Side-chain changes in a nanobody against a WYL domain-containing protein

The target is a bacterial WYL domain-containing protein.

Target sequence: MNPAICQAIRERRILAFTYDGHPRIVEPHCYGLTRTGKEAIRCYQTGGSGVRPDATPWHLMTVSKMIGLQILEDSFSTSRPGYKRGDEHMTTIFEQL

Starting nanobody, numbered sequentially rather than by an antibody scheme: QVQLQESGGGLVQAGGSLRLSCAASGNDISSLFNGWYRQAPGKEREFVAGIIESVKLYADSVKGRFTISRDNAKNTVYLQMNSLKPEDTAVYYCAAEEIYTRKMYWGQGTQVTVSS

Predicted starting complex, target first:
Amino acid sequence: MNPAICQAIRERRILAFTYDGHPRIVEPHCYGLTRTGKEAIRCYQTGGSGVRPDATPWHLMTVSKMIGLQILEDSFSTSRPGYKRGDEHMTTIFEQL
Amino acid sequence: QVQLQESGGGLVQAGGSLRLSCAASGNDISSLFNGWYRQAPGKEREFVAGIIESVKLYADSVKGRFTISRDNAKNTVYLQMNSLKPEDTAVYYCAAEEIYTRKMYWGQGTQVTVSS
């Protein structure tokens, strides 16, 4: 469990990293453990690879696959449409909006 | 369409420095993701460093030793590599990505060899 990710969610901070070789800029909404025991973040992608009107912005991203994870000074104000607390894909939630 | 040409590779002793350059022609790179990747023999290509707008990203293995920069006026991306280690030995590729389409443009690569 990474306390810095928990802090970033509490402060509504933007995250940046590469994932599968592509850059991602995201709003983290929920951080926890999946049913397979992997740490993951429910992210709303606002920038980086593949952002377009017809693409789903919601992603469940495995923390161990995030390369160069950086918590940006930029922040966001509120959760995005479609977000629900108590993410069904997580068995343990460390932090959520 | 973007064409990329790397330069600055070579042989260097451990602890040394190299500066890689990636000159781009065709489209302006300022609106693209620009990155450096590397591939050692028998291994998969891995991300090293990237820049999108003002955000710089680094793989953990190079953070603090490598610095990416971009000169938009020269349409060129740089990778300053300090405190080089033998495990940094690889072919280094410059890449640019059109963010919307995810279309990647790759250079031909430049060999970096770090001897002990």

Every structure and binding effect described here is a computational prediction, not a measurement.

1. Due to V55F+Y100F, the predicted interaction is severely undermined relative to the starting design, which remains the baseline. In that design, binder V55 in CDR2 rests on target L72, and binder Y100 in CDR3 lies against target R52 and P53. The variant cannot be placed reliably on the target, so the added bulk at 55 and the lost hydroxyl at 100 cannot be judged from contacts.

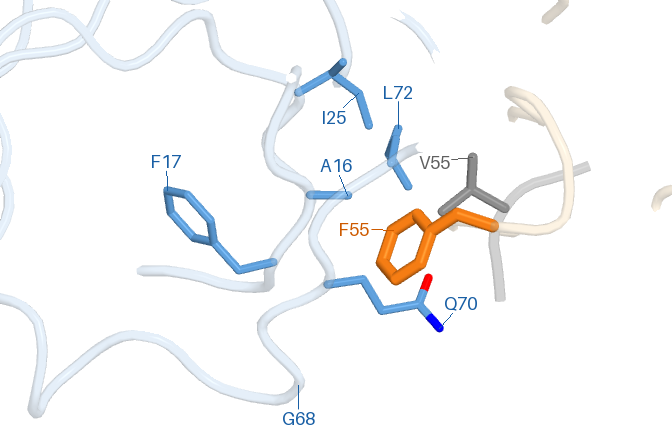
V55F is shown with the old side chain gray, the new one orange, and target residues, including I25, Q70 and L72, blue. Here and below, any dashes link polar atoms that lie close in one sampled model; some don't hold up in repeat predictions, and the text doesn't count them.

2. Introducing Y100R is expected to leave binding essentially intact. The tyrosine ring covers target R52 and P53, whereas the arginine only grazes target G50 through P53. The aromatic contact therefore seems dispensable in this pose, but the change is not kept.

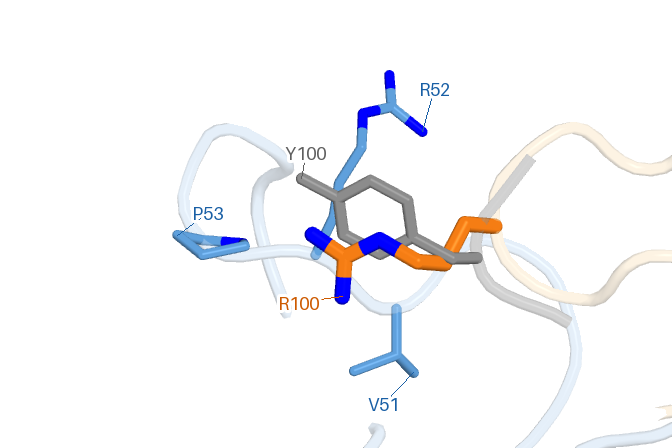
Y100R is shown beside target V51, R52 and P53.

3. Owing to I52V+L57F, the modelled complex weakens. The binder adopts a different pose, in which V52 sits against target I25 and L72, whereas I52 only brushes target I25 and G48. Also in CDR2, the larger F57 keeps the leucine's contact with target F17 but trades A16 for P23 and I25. The new hydrophobic contacts apparently do not make up for the original fit, though neither change can be blamed individually.

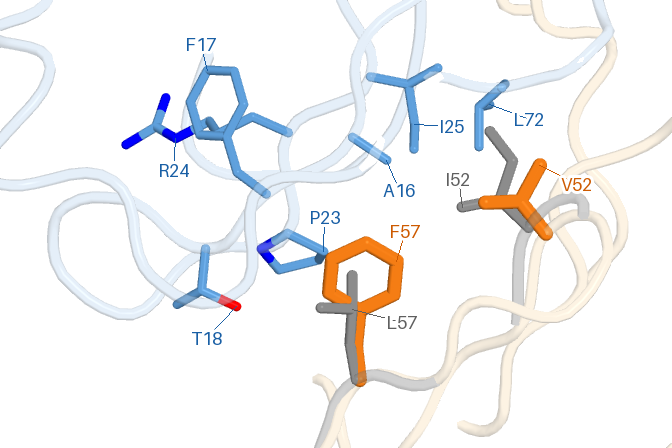
I52V+L57F is shown near target A16, F17, P23, I25 and L72, with the old binder laid onto the new pose.

4. In this variant, K56R renders the binder about as sticky toward the target as before, according to the prediction. Lysine and arginine at this CDR2 position both hydrogen-bond to target Q70 through the binder's backbone, which probably explains why swapping positive side chains matters little. The baseline keeps K56.

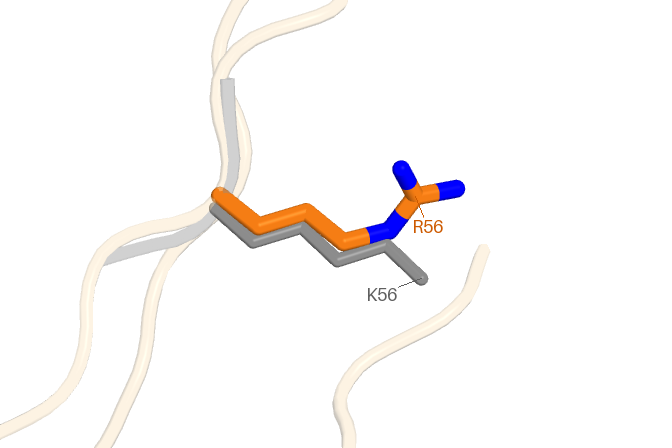
K56R is shown, with no target residue close enough to be drawn.

5. With F33W+I99V, the computed interaction is largely undisturbed. In CDR1, the larger W33 ring retains target P23 and also reaches T18. In CDR3, V99 preserves the isoleucine's contact with target G48 and its main-chain hydrogen bond with G50, while adding target S49. The extra contacts bring no clear net benefit, and neither change is carried forward.

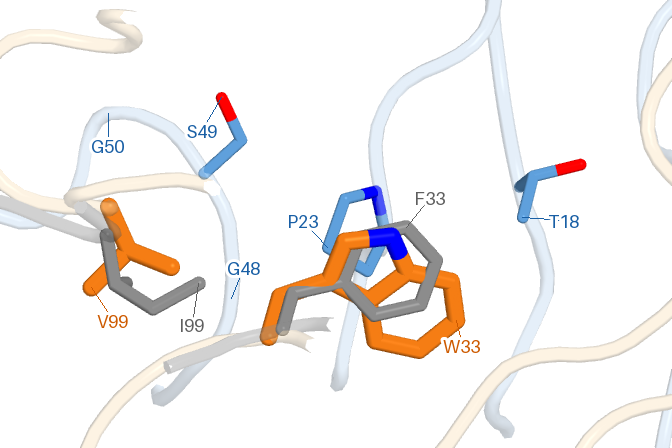
F33W+I99V is shown with target T18, P23, G48, S49 and G50.

6. Introducing I99Q is predicted to raise binding to the target. The isoleucine's contact with target G48 and its backbone bond with G50 give way to a hydrogen bond between the glutamine and target T46. The pose shifts, and binder I52 settles onto target I25. An amide suits a polar partner such as threonine, so the gain may come from that bond, the added CDR2 packing, or both. This variant becomes the baseline.

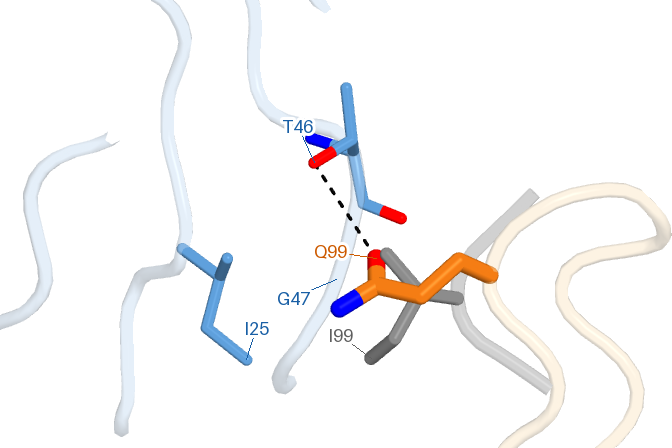
I99Q is shown near target I25, T46 and G47, with the old binder laid onto the new pose.

7. Owing to F33V, the predicted complex weakens greatly. The phenylalanine spans target P23 and I25, whereas the valine touches P23 and G48. Binder I52, V55 and E97 gain contacts with target G48, I25 and S49, respectively, without making up the loss. A short, branched side chain probably cannot cover this nonpolar patch as the ring does.

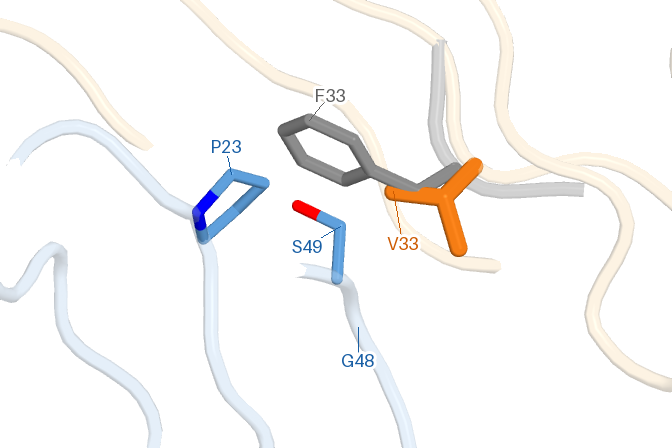
F33V is shown near target P23, G48 and S49, with the old binder laid onto the new pose.

8. Here, I52N+R102E renders the modelled binder far less sticky toward the target. In the baseline, binder I52 nestles against target I25 and L72, while R102 in CDR3 only skims target T46 and V51. No dependable arrangement emerges for the variant. An amide between hydrophobic side chains could be costly, as could the charge reversal at 102, but the effects cannot be separated.

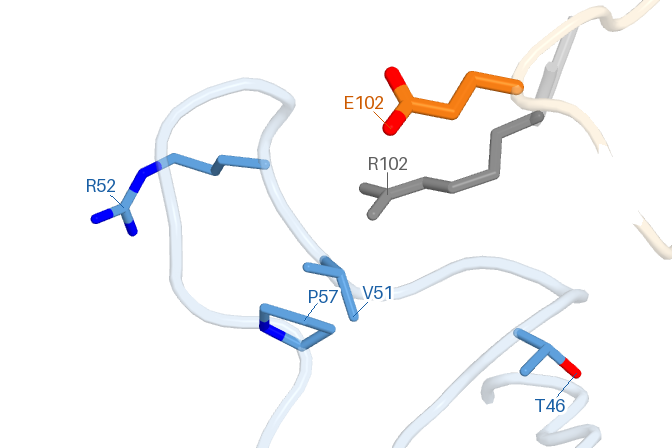
R102E is shown near target T46, V51, R52 and P57, with the variant laid onto the earlier design's pose.

9. Due to L57Y+E97S, the computed interaction is undermined. Binder L57 lies on target A16, F17 and P23, whereas Y57 meets F17, T18 and G68 and hydrogen-bonds to T18. In CDR3, S97 bonds to target S49, replacing the glutamate's contact with G47 and its bond to the G48 backbone. As the pose shifts, binder Y100 gains hydrogen bonds to target T46 and G48, and binder T101 to target G50, but binder K56 loses target Q70. New hydrogen bonds evidently do not guarantee a better fit.

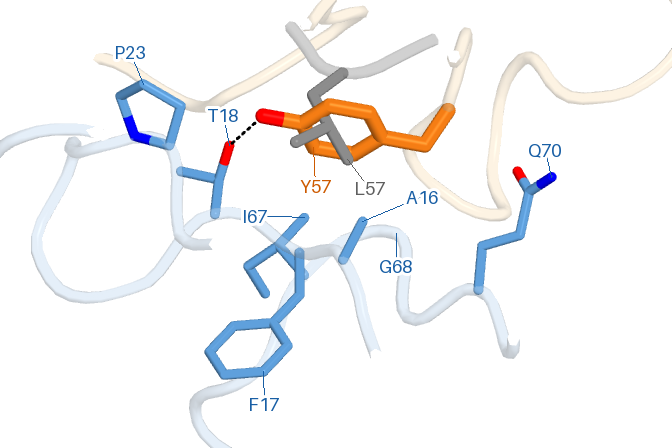
L57Y is shown among target A16, F17, T18, P23 and G68.

10. Introducing K56F+L57V is expected to lower binding sharply. The baseline uses the backbone of binder K56 to hold target Q70, and binder L57 to cover target A16, F17 and P23. The variant's placement is too uncertain to assign contacts. Valine may be too short for the leucine's site, although replacing the neighbouring charge with a ring may also contribute.

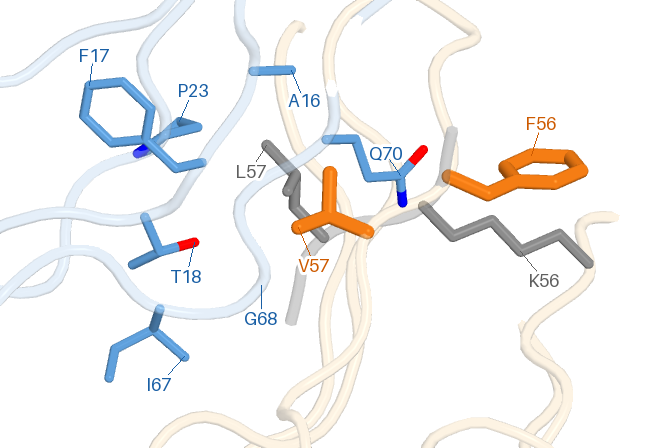
K56F+L57V is shown with target A16, F17, P23 and Q70.

11. Owing to D28P+E97Q, the modelled complex strengthens. Binder position 28, in CDR1, has no persistent target contact before or after. Q97, like the glutamate, rests on target G47 and hydrogen-bonds to the G48 backbone, so these contacts do not explain the gain. Proline may stiffen the loop, or a neutral amide may be easier to bury than a carboxylate, but neither change is tested alone. Both join I99Q in the baseline.

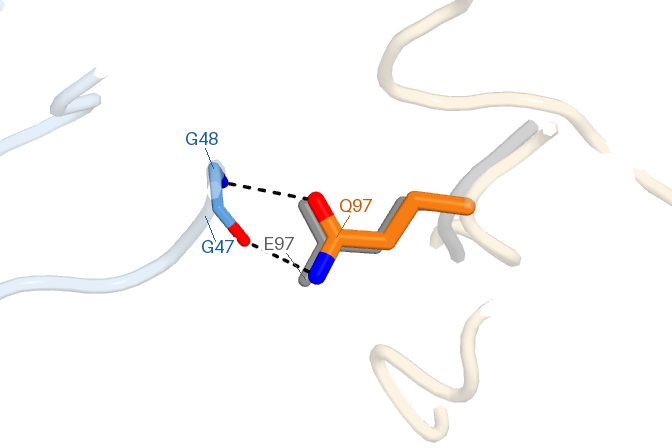
E97Q is shown beside target G47 and G48.

12. In this variant, V55F+L57Q is predicted to render the binder much less sticky. F55 touches target Q70 and L72, just as the valine does. Q57 hydrogen-bonds to the backbone of target F17 but gives up the leucine's packing against A16, F17 and P23, and binder K56 loses its bond to target Q70. Lost hydrophobic cover is a plausible cause, though the bulk at 55 may share the blame.

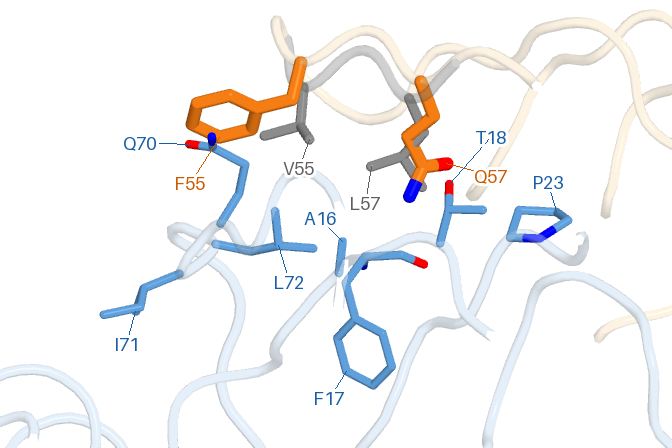
V55F+L57Q is shown with target A16, F17, P23, Q70 and L72.

13. Due to I52L+R102H, the predicted interaction is undermined. L52 keeps target I25 but loses L72. H102 still touches target T46, without the hydrogen bond that arginine makes to its backbone in the current baseline. Binder F33 also loses target I25, and binder E53 loses its packing against target E73 and its bond to the D74 backbone. Altered branching at 52, shorter reach at 102, or both seem to loosen the surrounding interface.

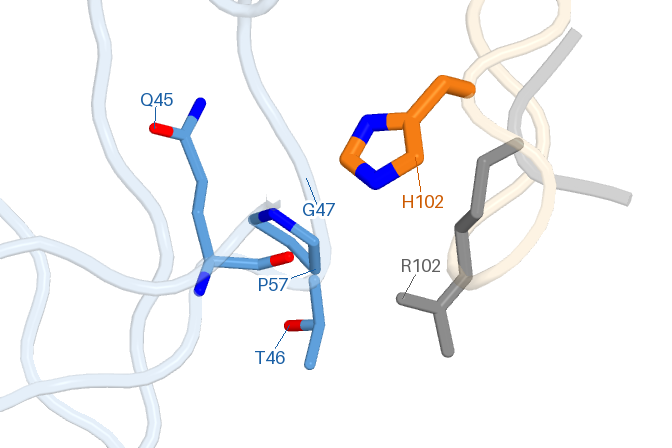
R102H is shown near target Q45, T46, G47 and P57.

14. Introducing L57W is computed to lower binding greatly. The leucine fits against target A16, F17 and P23, whereas the tryptophan variant finds no convincing position on the target. Both side chains are hydrophobic, so the likely difficulty is the size and rigidity of the indole ring.

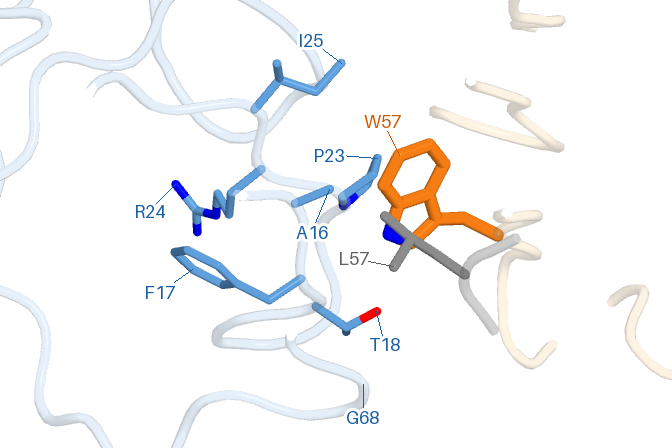
L57W is shown among target A16, F17, T18, P23 and I25.

15. With Y58R, the modelled complex stays about as stable as before. Either side chain at this CDR2 position makes only glancing contact with target T18, suggesting a peripheral site. The backbone bond from binder K56 to target Q70 disappears at little apparent cost. The baseline keeps Y58.

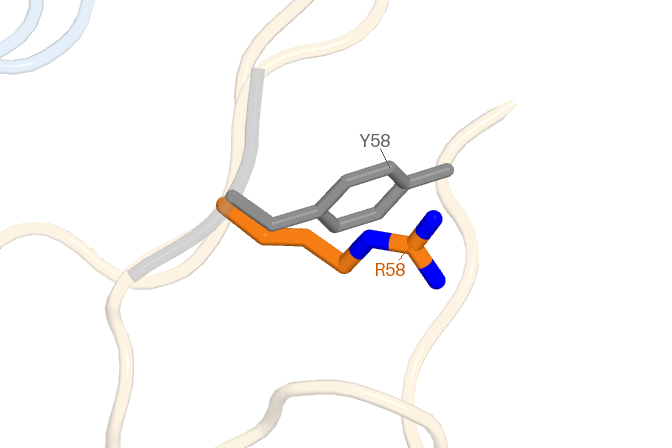
Y58R is shown, with no target residue near enough to be drawn.

16. Here, Q97T+R102Y is expected to render the binder far less sticky. Binder Q97 and R102 lie against target G47 and T46 and hydrogen-bond to the backbone of G48 and T46, respectively. Neither replacement holds a lasting contact, and the binder's framework Y37 stops packing against target S49. Long, flexible hydrogen-bond donors probably reach this stretch of backbone better than a short threonine or a stiff ring, though each change's share is unknown.

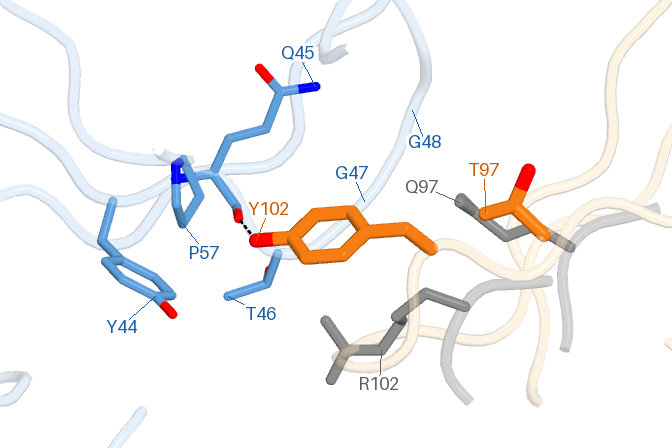
Q97T+R102Y is shown with target Y44 through G48 and P57.

17. Due to L57F, the computed interaction is severely undermined. The leucine's fit against target A16, F17 and P23 is replaced by no trustworthy binding geometry. This isolates a change from variant 3, although on a newer baseline, and suggests that even a ring smaller than tryptophan's suits the site poorly.

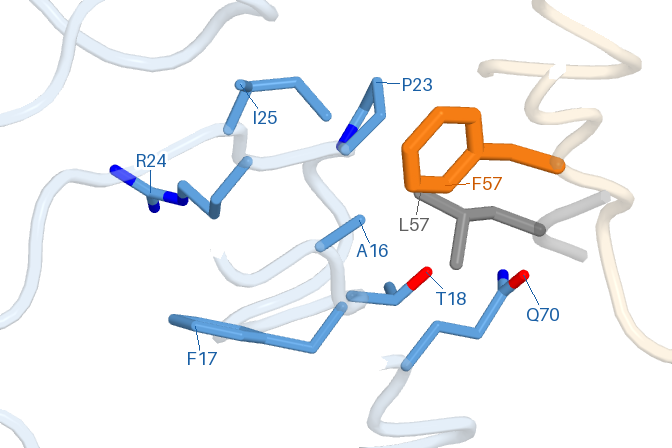
L57F is shown among target A16, F17, P23, I25 and Q70.

18. Introducing E53N is predicted to leave binding roughly intact. Binder E53, in CDR2, lies against target L72 and E73 and hydrogen-bonds to the backbone of E73 and D74, but sits near their negative charges. The asparagine makes only a hydrogen bond to target D74. Relief from repulsion may offset the lost contacts, and the baseline keeps E53.

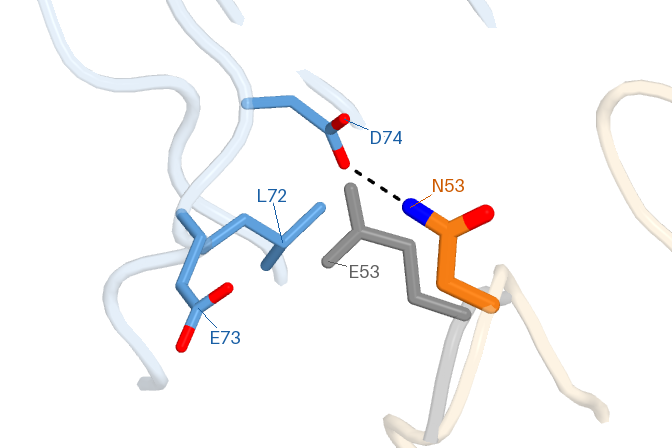
E53N is shown beside target L72, E73 and D74.

The best design overall is variant 11, which carries D28P+E97Q+I99Q. It has a confidently modelled interface and is predicted to bind far better than the starting nanobody.

Final sequence: QVQLQESGGGLVQAGGSLRLSCAASGNPISSLFNGWYRQAPGKEREFVAGIIESVKLYADSVKGRFTISRDNAKNTVYLQMNSLKPEDTAVYYCAAQEQYTRKMYWGQGTQVTVSS

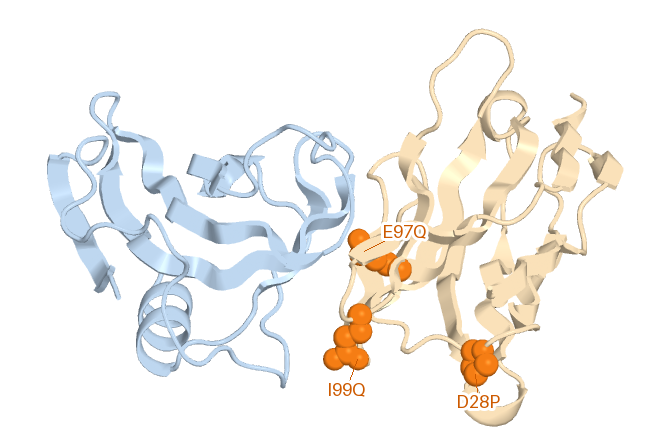
The whole final complex is shown with the target pale blue, the binder pale orange, and side chains that differ from the start as orange spheres.

The predictions favor a binder that covers the target's nonpolar strand surface with closely fitted hydrophobic side chains. The clearest preferences are leucine at binder position 57, against target A16, F17 and P23, and an aromatic ring at binder position 33, over target P23 and I25. Binder I52 and V55 extend this cover to target L72, although the case for keeping them rests on paired changes. In the binder's framework, F47 meets target P23 and Y37 hydrogen-bonds to target S49, but neither is varied.

Along target T46 to G48, the predictions favor long polar side chains, with binder Q97 and R102 bonding to the target backbone. Glutamine is also favored at binder position 99, although its bond to target T46 is not among the final design's main contacts. Binder P28 is supported only together with Q97. Binder positions 53, 56, 58 and 100 each tolerate the single change tried there.

The predictions disfavor shrinking binder F33 to valine and placing an aromatic ring at 57. Every variant that replaces L57, whether with a larger, smaller or polar residue, is computed to bind less well, even when it gains hydrogen bonds.